Tuning an antibody Fv against a thioredoxin-like protein

A lone lysine stands out on the target surface discussed here, a long, positively charged side chain on a strand among valines, isoleucines and alanines. It belongs to a bacterial thioredoxin-like fold domain-containing protein, and the binder is an antibody Fv. Every structure and outcome below is a computer prediction, not a measurement.

The target sequence: MIEVKVLGVGCANCKTTQDLIEKVCDDNDIAINLEKIEDQVKIMEYGIMSTPGVIVDGKIAHAGGIPENNHIIVV

The starting Fv: VH: EVQLLESGGGVVQPGGSLRLSCAASGFTVGNYDMNWVRQAPGRGLEWVSAIYNNGGTTYYADSVKGRFTISRDNSKNTLYLQMNSLRAEDTAVYYCAKDVLILSKQGYKFTIYYWGQGTLVTVSS VL: DIVMTQSPLSLPVTPGEPASISCRSSQSLVDSNGITFLDWYLQKPGQSPQLLIYLASYRDSGVPDRFSGSGSGTDFTLKISRVEAEDVGVYYCMQNLQIPYTFGQGTRLEIK

Modelled complex:
Amino acid sequence: MIEVKVLGVGCANCKTTQDLIEKVCDDNDIAINLEKIEDQVKIMEYGIMSTPGVIVDGKIAHAGGIPENNHIIVV
Amino acid sequence: EVQLLESGGGVVQPGGSLRLSCAASGFTVGNYDMNWVRQAPGRGLEWVSAIYNNGGTTYYADSVKGRFTISRDNSKNTLYLQMNSLRAEDTAVYYCAKDVLILSKQGYKFTIYYWGQGTLVTVSS
Amino acid sequence: DIVMTQSPLSLPVTPGEPASISCRSSQSLVDSNGITFLDWYLQKPGQSPQLLIYLASYRDSGVPDRFSGSGSGTDFTLKISRVEAEDVGVYYCMQNLQIPYTFGQGTRLEIK
Repeated sequence: MIEVKVLGVGCANCKTTQDLIEKVCDDNDIAINLEKIEDQVKIMEYGIMSTPGVIVDGKIAHAGGIPENNHIIVV
Repeated sequence: EVQLLESGGGVVQPGGSLRLSCAASGFTVGNYDMNWVRQAPGRGLEWVSAIYNNGGTTYYADSVKGRFTISRDNSKNTLYLQMNSLRAEDTAVYYCAKDVLILSKQGYKFTIYYWGQGTLVTVSS
Repeated sequence: DIVMTQSPLSLPVTPGEPASISCRSSQSLVDSNGITFLDWYLQKPGQSPQLLIYLASYRDSGVPDRFSGSGSGTDFTLKISRVEAEDVGVYYCMQNLQIPYTFGQGTRLEIK
């Protein structure tokens, strides 16, 4: 089970990012455990520079704006 | 749009120093794994160095360890390669490169995906 | 270090004919989850390298389906079913299972 965290404080881009990741993973039968992190203190602990952030098993996969196809590849 | 633009290449004598810069746009450099890869004229690709997004841990090929330092400045959105004690064999085009995440049913990996245009470093007497 | 060995190093091909490039690693590129850490890059004349194939067998977006990758463990193959003029360049396999990341020597594909 891949652990995915979507970081952001109540923003439309953050919701869009979460929905995109869930849909793409569902469409490709990729099992993920997705957690939404909206607590600003917790977000700062991950060290990202901008939101929405996407964390995969503790490593930053994307930060800043909605991910485009070339920022995360799903198979 | 992700763009990477290297600069700072030039001609230098053996034992000299150069600092390469890679100006990034379309993403924040501190949030991603970043790499330097070089290619000697008429030769193949050689990975040189990486800086990881989590904690900024740095790694080097043995051929450059102790002489080259990778770093970044997030306020300028720029990756650097400080090259000291340059040798003739360091002559190459140096590429800045950014990883992307690949997710699959089995797990994930990162891979080098975006490359700059390169900057030429020539070490000659 | 993981040594990556390509063959052939020079590959002249008649347009429309198939091409095959071999890449062998000095140790398995498959991790404990079954992920294969083998990618293929193409460097066209005068350009930066570009990703063609990732995870040994998946084509990147926009890569024509005449390109295919196969193999597992230590033996990998890139095939082009019908070579076109735009395929000219140097092909590299690369492993990123462990630091240092290493490339094969490159295979120069040319039209004869």

Binder residues are marked heavy or light, and all others are the target's. Numbering runs sequentially along each chain rather than by an antibody scheme. Each mutant is built on the best design so far, the template, and compared with it. The first template is the starting Fv, which has no reliably modelled position on the target.

Mutant 1 carries heavy L101E, L103I and S104R, and its predicted binding is worse than the template's. These swaps put two charges and a beta-branched side chain into CDR-H3. Neither version settles on the target, so contacts cannot explain the drop.

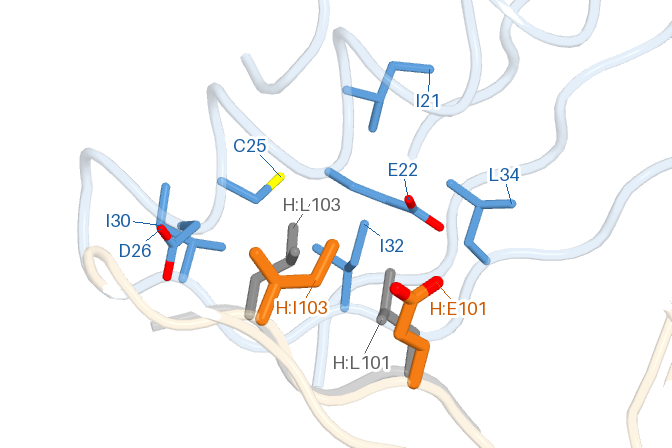
Heavy L103I and L101E near target I21, C25 and I30, with the old binder laid onto the new pose, old side chains gray, new ones orange and target residues blue. Only one of the repeated predictions is pictured each time, with dashes for its possible hydrogen bonds; the discussion ignores those that don't recur across predictions.

Once heavy D33P, light Y54D and light Y58R are in the sequence, predicted affinity is lower. Proline restricts the CDR-H1 backbone, while two aromatic rings in and beside CDR-L2 give way to charges. The placement stays uncertain, and no single swap can be blamed.

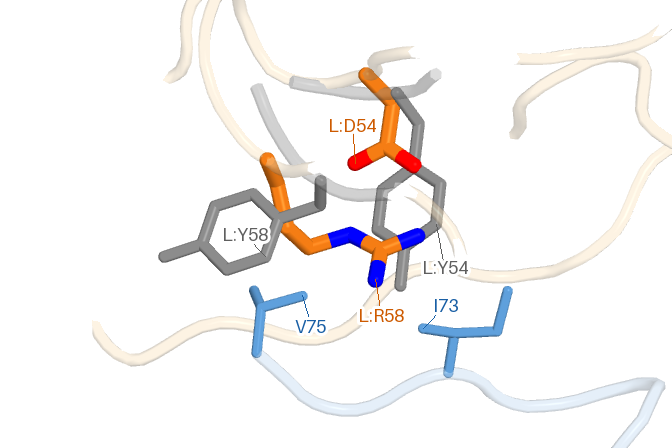
Light Y58R and Y54D with target I73 and V75.

Heavy S104T with heavy Y114F is expected to leave binding about as it is. This mutant does show definite contacts from CDR-H3, with heavy T104 against the target's terminal V75 and heavy F114 against N70. They bring no clear gain, so the starting Fv remains the template.

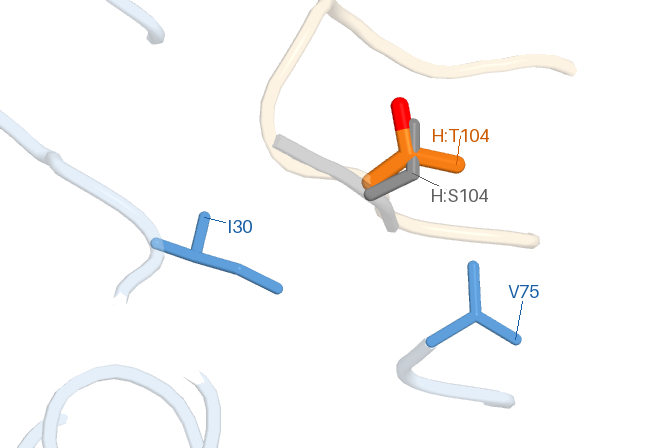
Heavy S104T with target I30 and V75.

Once heavy G26Q and L103Y are made, the modelled interaction is undermined. CDR-H1 loses a flexible glycine and CDR-H3 gains a bulky ring. Either could disturb its loop, but there is no trustworthy placement to judge from.

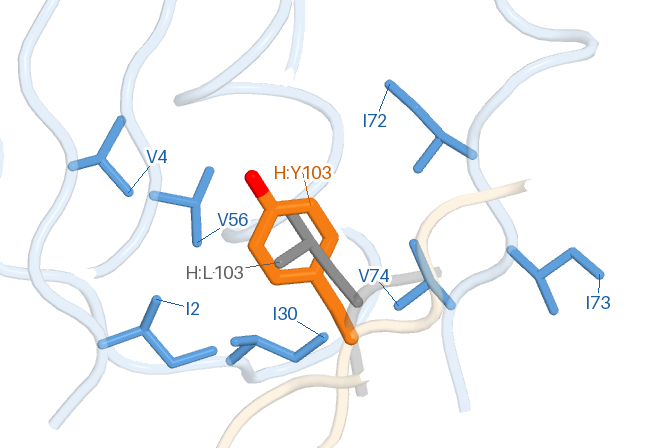
Heavy L103Y with target I2, V56 and V74.

With heavy L101F and F110M, predicted binding is better than the template's. The Fv now takes a definite position. Heavy F101 nestles among V56, K59, A61 and I72, and its backbone hydrogen-bonds to the backbone of H71 and I73, much as neighbouring strands pair. Heavy M110 lies against K59. The ring plausibly fills this largely nonpolar patch better than leucine, though the swaps are not tested separately. Both go into the template.

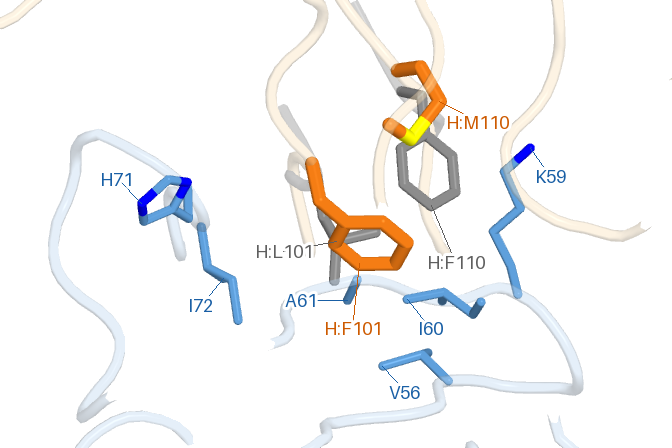
Heavy L101F and F110M with target V56, K59, A61 and I72.

With heavy T28S and Y108F in the sequence, computed affinity is essentially unchanged. In CDR-H1, heavy T28 rests on M49, whereas serine, a methyl group shorter, keeps no lasting contact. In CDR-H3, heavy F108 retains the tyrosine's contact with K59 and adds D57. The changes may cancel, or both may be minor, and neither is kept.

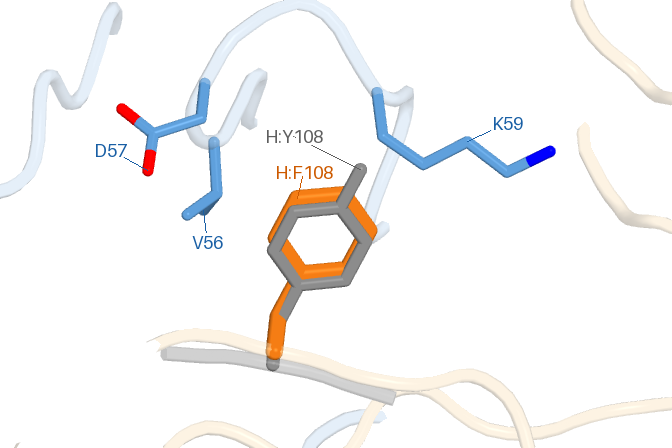
Heavy Y108F with target V56, D57 and K59.

Heavy T28S paired with heavy D33L is expected to weaken binding. The template has heavy T28 on M49 and heavy D33 in a salt bridge with K59, while the mutant cannot be placed reliably. Since the serine is tolerated in the previous mutant, suspicion falls on the leucine, a greasy replacement for a polar group next to a charged amine.

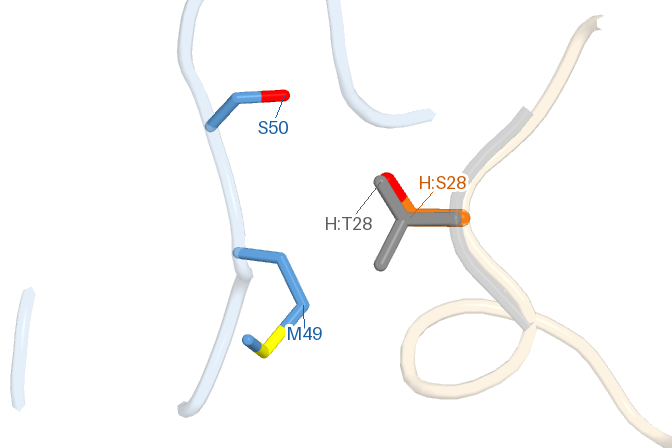
Heavy T28S with target M49 and S50.

Once heavy Y32L and S104T are made, the predicted interaction is strengthened. Heavy S104 only grazes I2, I30 and V75, whereas threonine sits properly against V75, presumably helped by its extra methyl group. The other swap looks costly on paper. Heavy Y32 lies against H62 and H71 and hydrogen-bonds to both and to the A63 backbone, but leucine merely brushes A61 and H62. Heavy K98 also loses its hydrogen bond to H71. The contacts do not really explain the gain, but both swaps are carried forward.

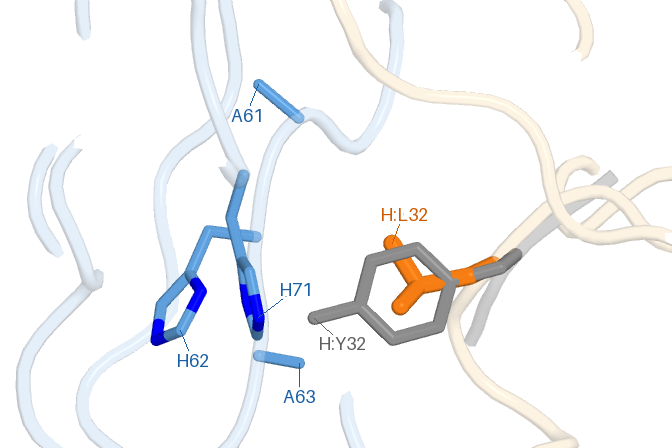
Heavy Y32L with target A61, H62, A63 and H71.

Heavy V100A, heavy Y114F and light Y54F together are expected to improve binding greatly. Heavy V100 leans on H71, while the smaller alanine just skims N70, H71 and I73. Heavy F114 trades the tyrosine's hydrogen bonds to N70 for simple packing, and light F54, in the framework, stays on I73 and V75.

Things also change at a distance. Heavy T28 now rests on A63 and pairs backbone to backbone with it, heavy N31 gains a hydrogen bond to the G47 backbone, and heavy Y108 gives up a contact with D57. Trimming these side chains may let CDR-H1 seat more closely, though no one swap can take the credit. All three join the template.

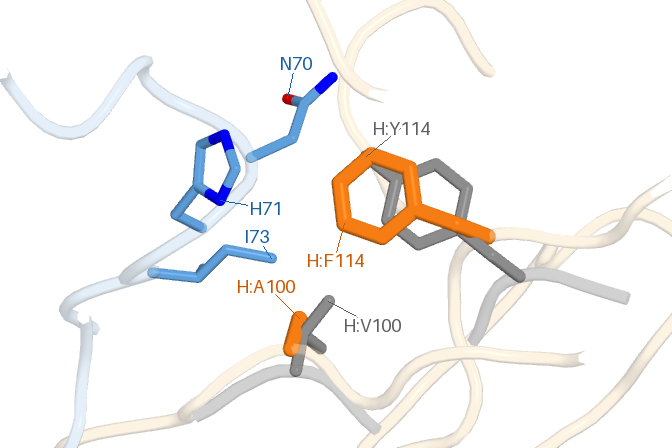
Heavy Y114F and V100A with target N70, H71 and I73.

After heavy G30S, heavy N31T and light Y58V, predicted binding is on par with the template's. Heavy position 30 hardly reaches M49 either way. Heavy N31 hydrogen-bonds to the G47 and M49 backbone and touches I48, M49 and A63, whereas threonine lies against I48 and I60. Light V58 keeps only a trace of the tyrosine's contact with V75. Elsewhere, heavy L32 picks up I60, heavy N74 leaves M49 and heavy L103 leaves V56. The new packing may offset the losses, and the template stands.

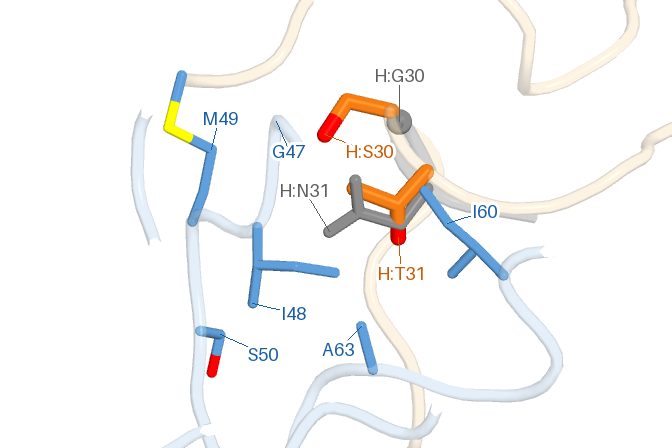
Heavy N31T and G30S with target G47, I48, M49 and I60.

Once heavy T28S and M110F are in, expected affinity stays about the same. Heavy S28 loses S50 but keeps both the packing and the backbone hydrogen bond with A63, and heavy F110 covers K59 as methionine does. Heavy K98 now touches H71, and light S61 hydrogen-bonds to N70. Meanwhile K59 loses its contact with heavy F101 and its salt bridge with heavy D33, so that bridge appears replaceable. Neither swap is kept, but the harmless return to heavy F110 suggests that heavy L101F drives the gain in mutant 5.

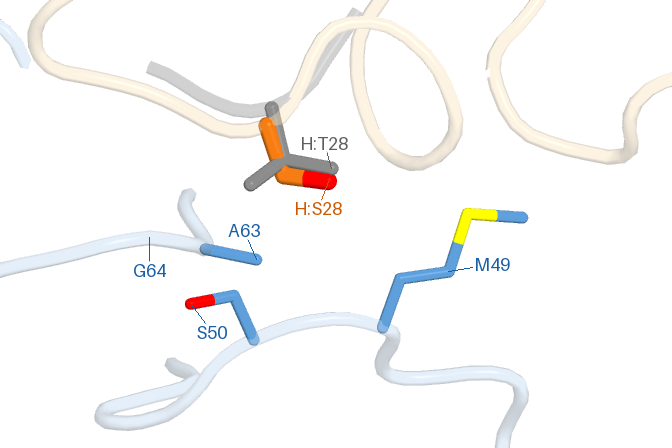
Heavy T28S with target M49, S50, A63 and G64.

Heavy N31P with heavy D33L is expected to weaken binding. Proline has no hydrogen-bond donor, and it touches I60 in place of the asparagine's hold on the G47 to M49 loop. Heavy L33 loses the salt bridge to K59 and finds no stable partner. Heavy N53 also loses its hydrogen bond to the I60 backbone, and heavy N74 its contact with M49. Shedding these polar links together probably accounts for the drop.

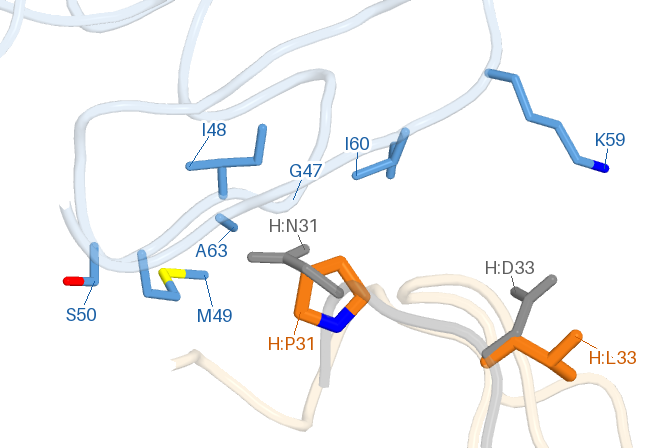
Heavy N31P and D33L with target G47, M49, K59 and I60.

Once heavy L32E, heavy F101I and light Y58W are made, the modelled interaction is severely undermined. The template has heavy L32 on H62, heavy F101 among V56, K59, A61 and I72, and light Y58 on V75, but the mutant has no dependable placement. Isoleucine, like the original leucine, may fill that patch poorly, though the new charge or the bulky tryptophan could also contribute.

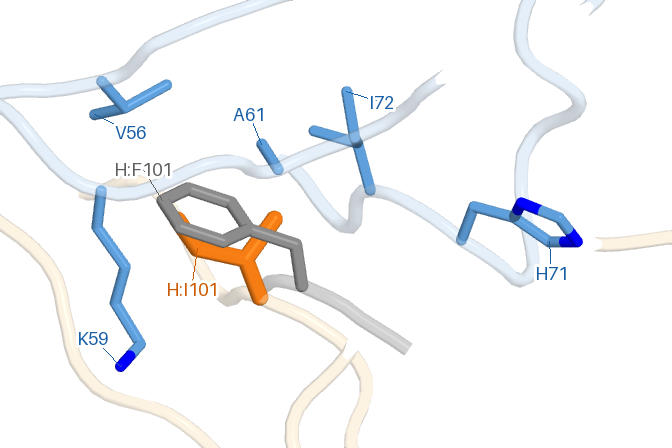
Heavy F101I with target V56, K59, A61 and I72.

With heavy D33W and F114H, predicted binding is far worse than the template's. A large indole replaces the acid facing K59, and a smaller, polar ring replaces the phenyl against N70. The Fv no longer settles into place. That fits the poor showing of other mutants with a nonpolar residue at heavy 33, but the histidine may share the blame.

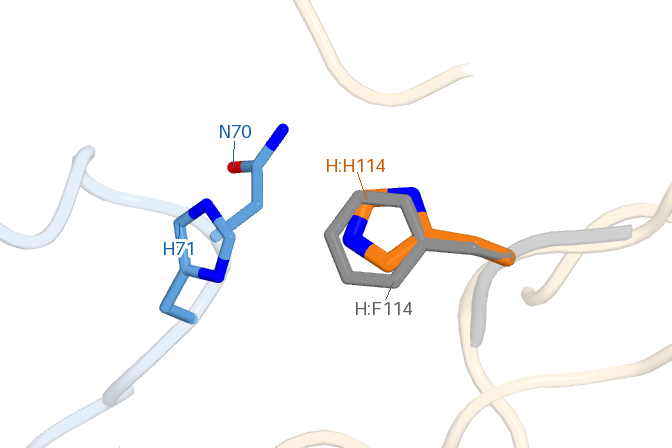
Heavy F114H with target N70 and H71, the mutant laid onto the earlier design's pose.

With heavy L32W and F101W in the sequence, computed affinity is far lower. The largest side chain now occupies both the position facing H62 and the one facing V56, A61 and I72, and no convincing placement remains. Crowding is a reasonable guess, at either site or both.

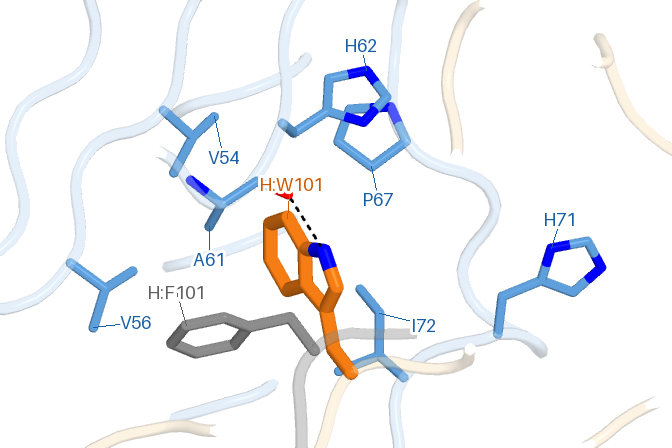
Heavy F101W with target V56, A61, H62 and I72.

The best design overall is mutant 9, with a confidently modelled interface and far better predicted binding than the start. It carries heavy Y32L, V100A, L101F, S104T, F110M and Y114F, plus light Y54F.

Its sequence: VH: EVQLLESGGGVVQPGGSLRLSCAASGFTVGNLDMNWVRQAPGRGLEWVSAIYNNGGTTYYADSVKGRFTISRDNSKNTLYLQMNSLRAEDTAVYYCAKDAFILTKQGYKMTIYFWGQGTLVTVSS VL: DIVMTQSPLSLPVTPGEPASISCRSSQSLVDSNGITFLDWYLQKPGQSPQLLIFLASYRDSGVPDRFSGSGSGTDFTLKISRVEAEDVGVYYCMQNLQIPYTFGQGTRLEIK

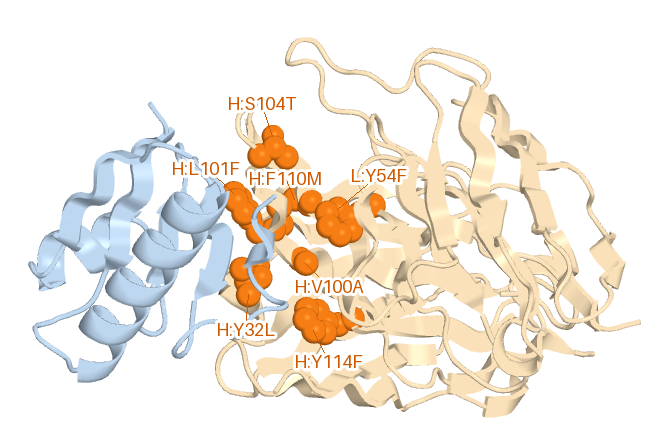
The whole final complex, with the target pale blue, the binder pale orange and side chains that differ from the start as orange spheres.

What the predictions favor against this target is a CDR-H3 that pairs its backbone with H71, I73 and V75, through heavy 101 and 103, and covers the neighbouring surface with nonpolar side chains. That means phenylalanine at heavy 101 against V56, A61 and I72, leucine at heavy 103 against I2, V56 and V74, and threonine at heavy 104 on V75. Heavy I102, heavy Y113 and light F54 cover I73. The largest gain comes with a small residue at heavy 100 and phenylalanines at heavy 114 and light 54, taken as a set.

In CDR-H1, they favor a backbone hydrogen bond from heavy 28 to A63, where threonine or serine serves, along with asparagine or threonine at heavy 31, leucine at heavy 32 and aspartate at heavy 33 facing K59. The things to avoid, all judged from combined swaps, are nonpolar residues at heavy 33, proline at heavy 31, glutamate or tryptophan at heavy 32 or 101, and isoleucine at heavy 101. Fit seems to matter more than any one side-chain hydrogen bond, since predicted binding can improve even as such bonds are lost.